# Tuning an antibody Fv against a bacterial chorismate mutase domain

A methionine set in a loop between helices is the landmark of this site, a flexible, oily side chain on a surface rich in charges. It belongs to the target, a bacterial chorismate mutase domain-containing protein, and the binder is an antibody Fv. All structures and binding outcomes here are computational estimates, and none has been measured.

Target sequence: MRHQDTLAMLRAELDRIDVEFLAALGARVAVCRSIAHYKREHGVPMMQPHRIGVVQQRAARFAEAVDLDLTFMKRLYDLIIAETCRIEDLIIDADFGGSAA

Starting design: VH: EVQLQESGPSLVKPSQTLSLTCSVTGDSVTKRYWSWIRKFPGNKLEYMGYITNFGNTLYHPSLKSRISITRDTSKNQYYLQLNSVTTEDTATYYCASLRRGVWGAGTTVTVSS VL: DIVLTQSPATLSVTPGDSVSLSCRASQSITLLLHWYQQKSHESPRLLIKYALRSLSGIPSRFSGSGSGTDFTLSINSVETEDFGMYFCQQSYDFPPTFGGGTKLEIK

This is the structural model for those sequences.
């Protein structure tokens, strides 16, 4: 009985942490949208490989510090970067769907 | 639907300037980044450069001394000029919105005396 | 410039075969690789963006995989309309570069 209660409490804590993680991801996406709007308004070059390198390197250092698999962390950030690049494409290409109501 | 159509001469003499026009329909040249890309004999593709929605340009370093990309917003067109051409500039030239994956049909330009 | 090396240069198959086309980058480009099809006398057609994402209207037999330096375009059960040239393209760093292409032809 006490072990079943402990597992339920740990799962509830994980659920709470997942809410925070998703909120952070949402906030990251919101900033990326703002960056994309800035790039569109000022004609900034499309490709920013230095920034990708910084983000990847920070993620790798974090994985090492908390003993997470480096391959996992690299793949996770590859996906995050690709999604934010997709969002940037939609914003810089400006008359995508929704604005033409 | 966005459509791109290249136009210009099919034959240019060495040392002359190659000038091509891209006519854009279904979209505005002021709202996108627009590219020129060429395909050499043997199917090698080379990205030449782009013009932004703000009118700024960025060119392939090997072409920087002799390339110009401009636009005319009233005609909804953008242009390629390539100075001092040689036979090595013989290619099929495409205009494109690379981010959207939309390309024109291409126009073949031969540089020959 | 980032070099993309495609292999094989030519792939001869019978309709119904399943095939894989390779693209290798000279450095990591994360997932910033895209696949095009170009048939004779047609403009290039974008199939896959960001290595993994099929565009709307692309047949489900086309799929992309890979990340970093090694990428694959897979065609499950090749159809007669699939014959033509296939190119990969990177958007990691300027200038965008293209692979040399793989010609998919009927055996």
């Amino acid at each position: 009985m006490r072990h079943q209660d402990t597992l339920a409490m740990l799962r509830a804590e994980l659920d709470r942490i997942d809410v925070e993680f998703l909120a952070a991801l949402g906030a990251r996406v919101a900033v990326c949208r703002s960056i994309a709007h800035y790039k569109r308004e000022h004609g900034v070059p499309m490709m920013q490989p230095h920034r990708i390198g910084v983000v990847q390197q920070r993620a790798a250092r974090f994985a090492e510090a908390v003993d997470l698999d480096l391959t996992f962390m690299k793949r996770l950030y590859d996906l995050i970067i690709a999604e934010t690049c997709r969002i940037e494409d939609l914003i810089i290409d400006a008359d995508f769907g929704g604005s033409a109501a | 639907e966005v459509q791109l159509q290249e136009s210009g001469p099919s034959l240019v003499k060495p040392s002359q300037t190659l000038s091509l026009t891209c006519s854009v329909t279904g979209d505005s040249v002021t709202k996108r980044y627009w590219s020129w890309i060429r395909k050499f004999p043997g199917n090698k593709l080379e990205y030449m450069g782009y013009i932004t929605n703000f009118g700024n340009t960025l060119y392939h370093p090997s072409l920087k001394s002799r390339i110009s990309i401009t636009r005319d917003t009233s005609k909804n067109q953008y242009y390629l000029q390539l100075n001092s051409v040689t036979t090595e500039d013989t290619a099929t030239y495409y205009c494109a919105s690379l981010r959207r994956g939309v390309w024109g049909a291409g126009t073949t330009v031969t540089v020959s005396s | 410039d980032i070099v993309l090396t495609q292999s094989p240069a030519t792939l001869s198959v019978t309709p119904g075969d399943s095939v894989s086309l390779s693209c290798r980058a000279s450095q990591s480009i994360t997932l910033l690789l895209h696949w095009y099809q170009q048939k004779s006398h047609e403009s290039p057609r974008l199939l896959i963006k960001y290595a993994l994402r099929s565009l709307s209207g692309i047949p489900s037999r086309f799929s992309g995989s890979g990340s970093g330096t090694d990428f694959t375009l897979s065609i499950n059960s090749v159809e007669t309309e699939d014959f033509g040239m296939y190119f990969c393209q990177q958007s990691y760093d300027f200038p965008p570069t293209f692979g040399g292409g793989t010609k998919l032809e009927i055996k």

Numbering runs sequentially along each chain and follows no antibody scheme. Binder residues are marked heavy or light. Each round makes a change to the working design, the best one so far.

## 1. Light S28->D

Light S28->D, in CDR-L1, makes the modelled interaction stronger. The serine has no consistent contact with the target, whereas aspartate forms a salt bridge with target K74. Giving an idle position a charge that complements its neighbour probably explains the gain, and the change enters the working design.

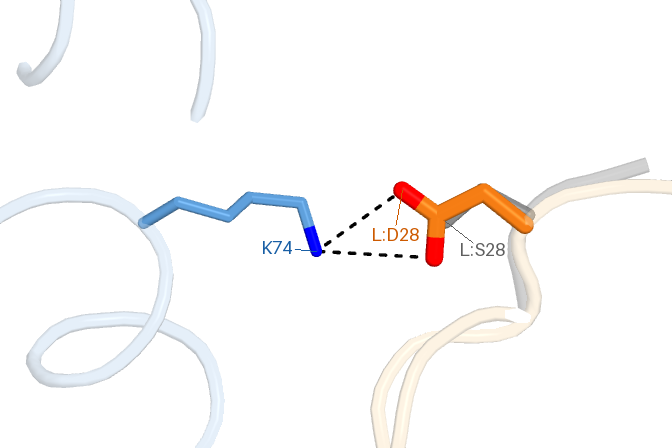
Light S28->D beside target K74, with the old side chain gray, the new one orange and target residues blue. In every panel, a dashed line is a polar contact in that particular model; a bond that most other predictions lack is treated as absent in the text.

## 2. Light L32->T

With light L32->T in CDR-L1, the design is less likely to bind, by the model. Leucine rests against target C85, and the shorter, branched threonine keeps no lasting contact. Light Y50 also loses its packing on target A82 and its hydrogen bond to the target C85 backbone, suggesting that leucine helps seat this tyrosine against the helix. Leucine stays.

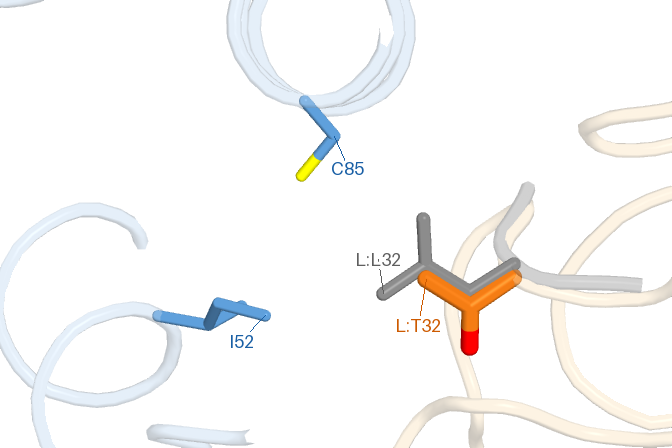
Light L32->T with target I52 and C85.

## 3. Light L31->W

The modelled interaction gets much weaker with light L31->W, also in CDR-L1. Leucine nestles against target D78, L79 and A82 on a helix. The tryptophan variant cannot be placed reliably on the target, so its contacts are unknown. The large indole may simply not fit where leucine does, and the change is dropped.

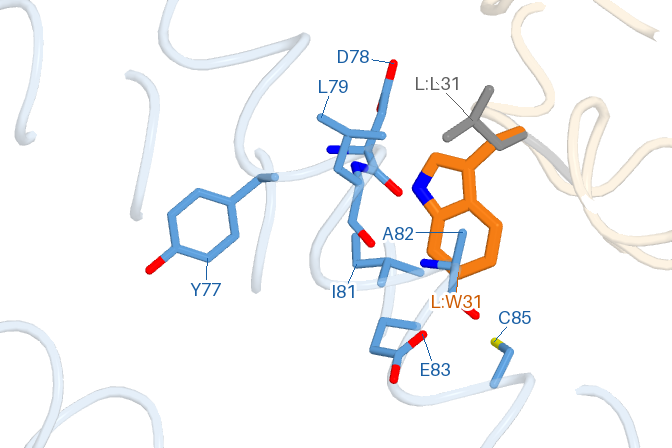
Light L31->W overlaid on the working design's pose, near target D78, L79, A82 and their neighbours.

## 4. Heavy F54->K

Heavy F54->K, in CDR-H2, leaves the design more likely to bind, by the model. Phenylalanine lies against target E41 and H42 at the end of a helix; lysine keeps these contacts and adds target G43. A flexible, positive side chain plausibly suits this polar spot better than an aromatic ring, although no salt bridge appears.

Elsewhere, heavy D27 no longer sits near the like charge of target D95, while heavy R32 approaches the like charge of target R40. The lysine is carried forward.

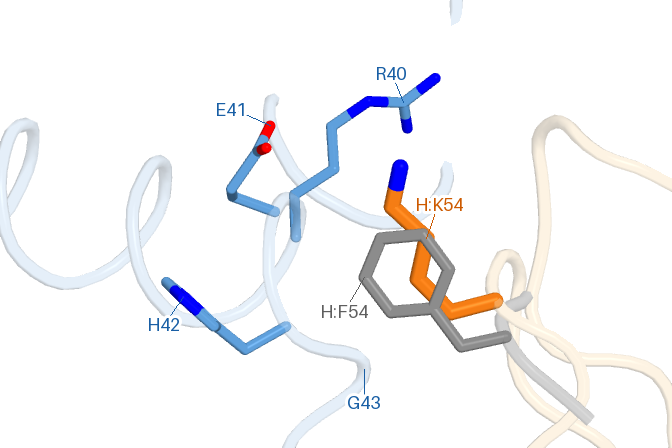
Heavy F54->K with target R40, E41, H42 and G43.

## 5. Heavy K31->Y

After heavy K31->Y in CDR-H1, the modelled interaction is about the same. Lysine's salt bridge with target D95 disappears, but the hydrogen bond from this position's backbone to target R40 survives, as it needs no particular side chain. The salt bridge seems to contribute little, and the working design keeps lysine.

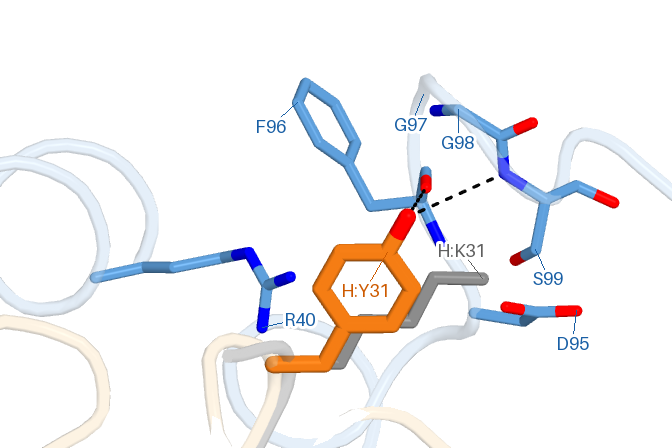
Heavy K31->Y with target R40 and the target stretch from D95 to S99.

## 6. Light L31->Y

By the model, light L31->Y makes binding far less likely. Tyrosine touches target D78, L79 and A82 just as leucine does, and light D28 now lies near the like charge of target D78. These contacts hardly account for so large a loss. One possibility is that the bulkier ring shifts CDR-L1 into a poorer fit. Leucine is retained.

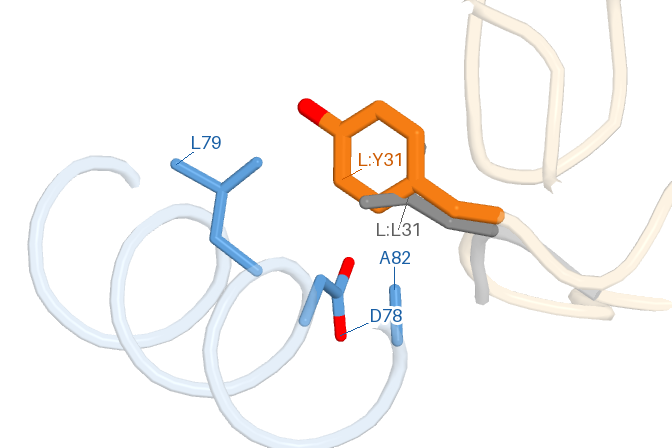
Light L31->Y with target D78, L79 and A82.

## 7. Light R53->Q

Light R53->Q, in CDR-L2, leaves the predicted likelihood of binding essentially unchanged. Arginine leans on target R86, which provides contact but brings positive charges together. Neutral glutamine only grazes target E83 and R86. Lost packing and relieved repulsion may cancel, and the change is not adopted.

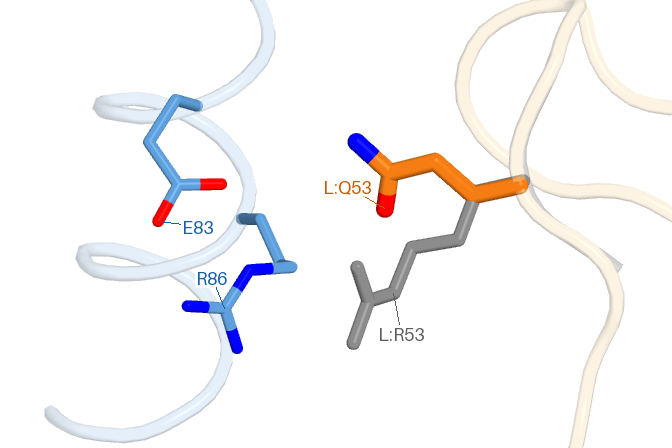
Light R53->Q with target E83 and R86.

## 8. Light R53->G

The modelled interaction holds level with light R53->G. Glycine has no side chain, so both the packing and the charge conflict with target R86 go, with no regular contact in their place. Taken with the glutamine result, this suggests that the position adds little on balance. Arginine remains.

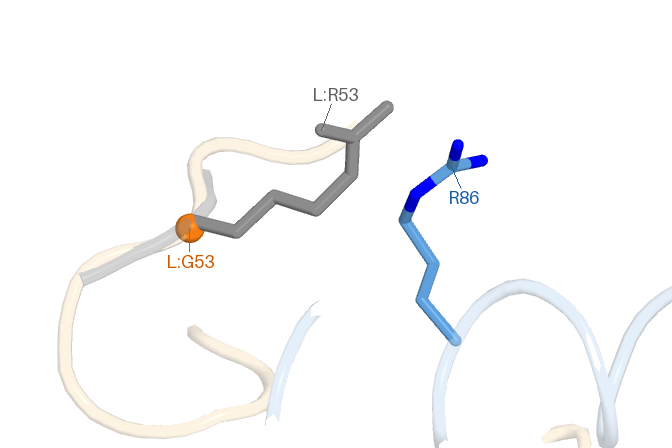
Light R53->G with target R86.

## 9. Heavy Y33->D

Heavy Y33->D, in CDR-H1, gives a design about as likely to bind as before, by the model. Tyrosine lies across target G43, V44, M46 and I92, hydrogen bonds to the target V44 backbone, and uses its own backbone to bond to target D93. Aspartate merely brushes target I92.

Heavy Y50 gains packing against target P45, which may compensate in part, but the contacts do not explain why so much can be shed at no apparent cost. The working design keeps tyrosine.

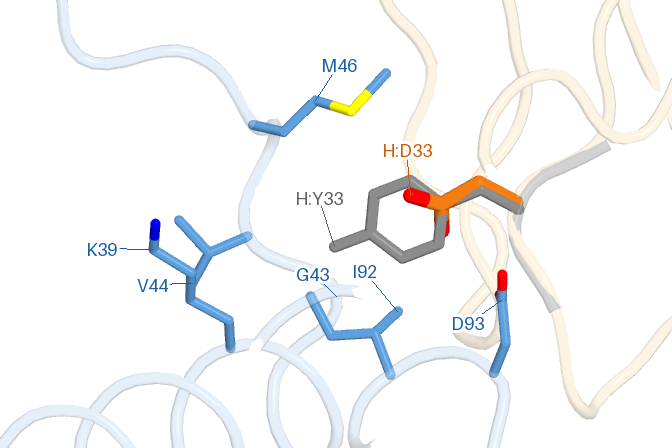
Heavy Y33->D with target K39, G43, V44, M46, I92 and D93.

## 10. Light L31->E

Light L31->E sharply weakens the modelled interaction. Glutamate still touches target D78 but gives up leucine's nonpolar contacts with target L79 and A82. Light S67 gains a hydrogen bond to target D78, while light R53 stops packing against target R86. Setting a carboxylate beside an acidic residue while losing hydrophobic contact is the likely cost. Leucine stays, apparently suited in both size and chemistry.

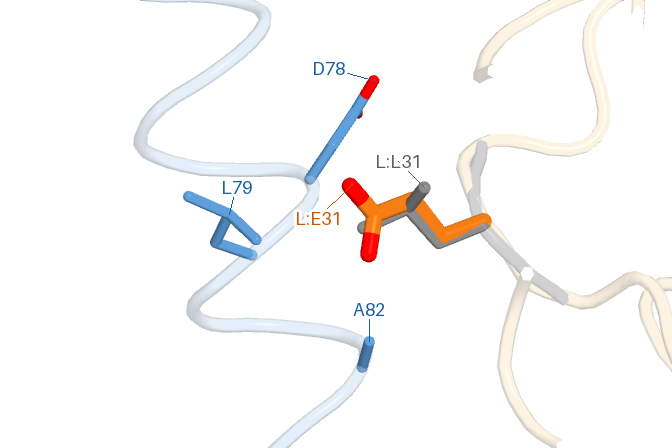
Light L31->E with target D78, L79 and A82.

## 11. Heavy Y50->F

With heavy Y50->F in CDR-H2, predicted binding hardly moves. Tyrosine packs against target M46 and hydrogen bonds to its backbone; phenylalanine, lacking the hydroxyl, settles on target P45 instead. Around it, heavy T52 gains a hydrogen bond to the target G43 backbone, heavy L58 meets target P45, and light F94 meets target M47. This rearrangement may offset the loss, and tyrosine is kept.

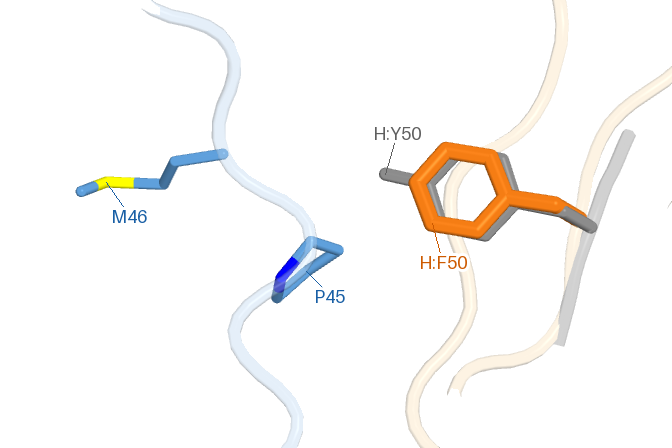
Heavy Y50->F with target P45 and M46.

## 12. Heavy R99->A

Heavy R99->A, in CDR-H3, makes the design less likely to bind, by the model. Arginine forms salt bridges with target E88, D89 and D93, and it both touches target M46 and hydrogen bonds to that residue's backbone. Alanine scarcely reaches target D89 and D93. The acidic cluster appears to need a long, positive partner here, so arginine stays.

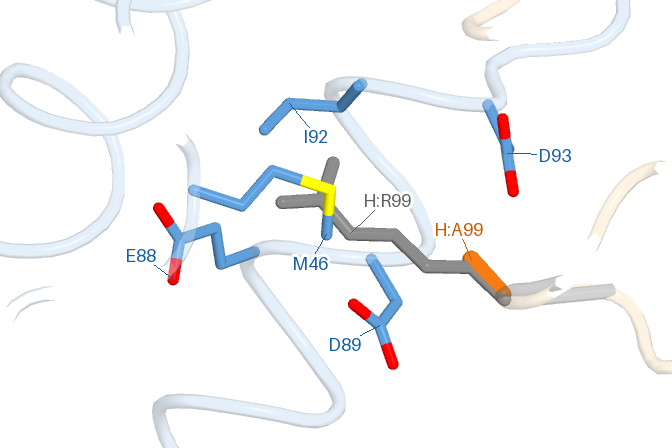
Heavy R99->A with target M46, E88, D89, I92 and D93.

## 13. Heavy R100->I

Heavy R100->I, next along CDR-H3, has no clear effect on the modelled interaction. This arginine rests on target D93 without a salt bridge, and isoleucine makes only glancing contact there. Heavy R32 also moves away from the like charge of target R40. The charge at this position seems less important than that of heavy R99. The working design is unchanged.

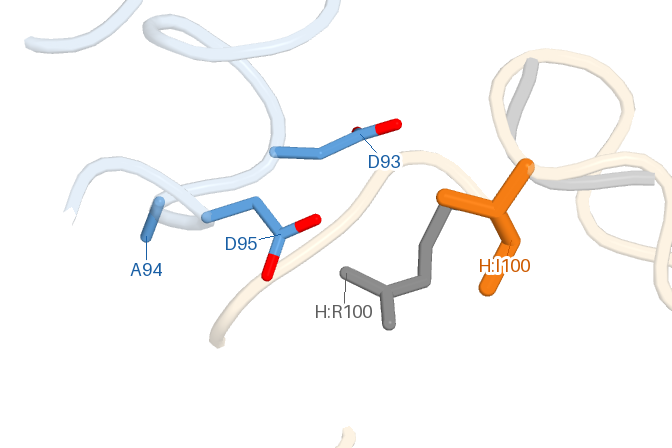
Heavy R100->I with target D93, A94 and D95.

## 14. Heavy T52->R

The modelled interaction gets weaker with heavy T52->R in CDR-H2. Threonine sits against target G43, whereas arginine extends to pack on target R40 and hydrogen bond to the backbones of target K39 and R40. Heavy K54 gains a salt bridge with target E41 but loses its hold on target H42 and G43, and heavy R32 is no longer close to target R40.

The new polar contacts look attractive, yet they apparently do not repay the lost close fit around target G43. Threonine is retained.

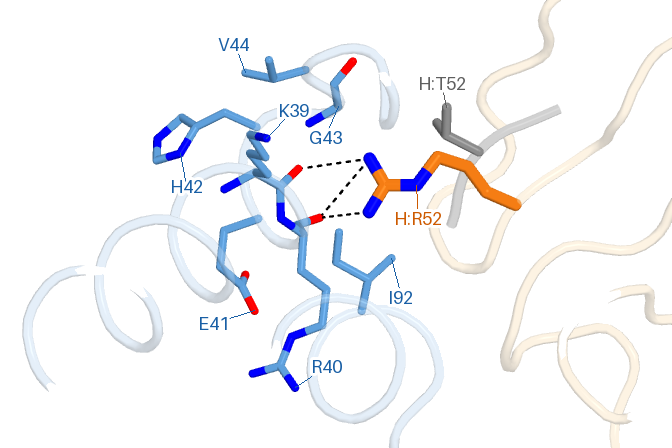
Heavy T52->R with target K39 through V44 and target I92.

## 15. Light L31->W

Light L31->W, now tried with heavy K54 in place, again makes binding far less likely, by the model. No trustworthy arrangement of the complex emerges to compare with leucine's packing on target D78, L79 and A82. The repeat supports the inference that this spot takes bulky rings poorly, and the change is discarded.

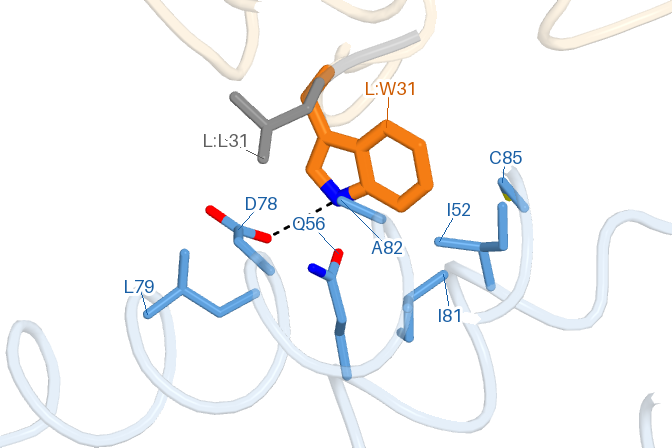
Light L31->W with target I52, Q56, D78, L79, I81, A82 and C85.

## 16. Heavy L58->E

Heavy L58->E, in CDR-H2, strengthens the modelled interaction. Leucine has no persistent target contact, and glutamate only skims target P45 and M46. Farther away, heavy R32 gains a salt bridge with target D95. So light a direct touch explains little, and the benefit may come indirectly from a shift in how the heavy chain sits. The change joins the working design.

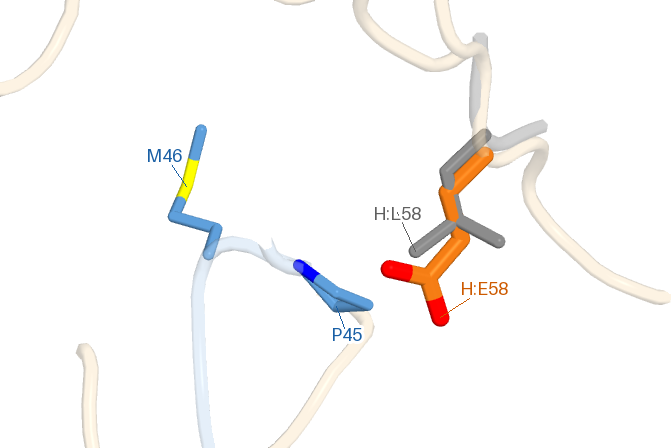
Heavy L58->E with target P45 and M46.

## The resulting design

The best design overall is light S28->D + heavy F54->K + heavy L58->E. By the model it is far more likely to bind than the starting design, and its interface is predicted with confidence.

Final sequence: VH: EVQLQESGPSLVKPSQTLSLTCSVTGDSVTKRYWSWIRKFPGNKLEYMGYITNKGNTEYHPSLKSRISITRDTSKNQYYLQLNSVTTEDTATYYCASLRRGVWGAGTTVTVSS VL: DIVLTQSPATLSVTPGDSVSLSCRASQDITLLLHWYQQKSHESPRLLIKYALRSLSGIPSRFSGSGSGTDFTLSINSVETEDFGMYFCQQSYDFPPTFGGGTKLEIK

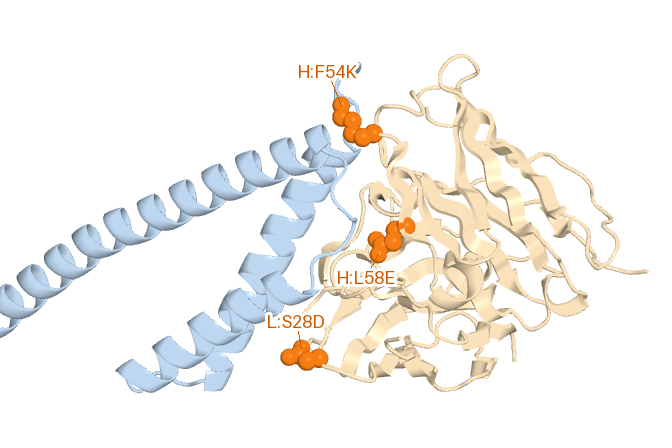
The whole final complex, with the target pale blue, the binder pale orange and the side chains that differ from the start as orange spheres.

## What this target wants from a binder

Along the target helix bearing D78, L79, A82 and C85, the predictions favor medium-sized aliphatic side chains. Leucine at light 31 is the most sensitive choice tested, and leucine at light 32 appears to support the packing and hydrogen bonding of light Y50. At the acidic cluster of target E88, D89 and D93, they favor the reach and positive charge of heavy R99.

Around the edges, the predictions prefer aspartate at light 28 opposite target K74, lysine at heavy 54 beside target E41 to G43, compact threonine at heavy 52, and glutamate at heavy 58, the last for unclear reasons. Heavy 31, 33, 50 and 100 and light 53 each tolerate the replacements tried, so a well-connected residue is not necessarily indispensable.

The predictions argue against aromatic bulk or negative charge at light 31, a shorter polar residue at light 32, a long arginine at heavy 52, and trimming away the side chain of heavy R99.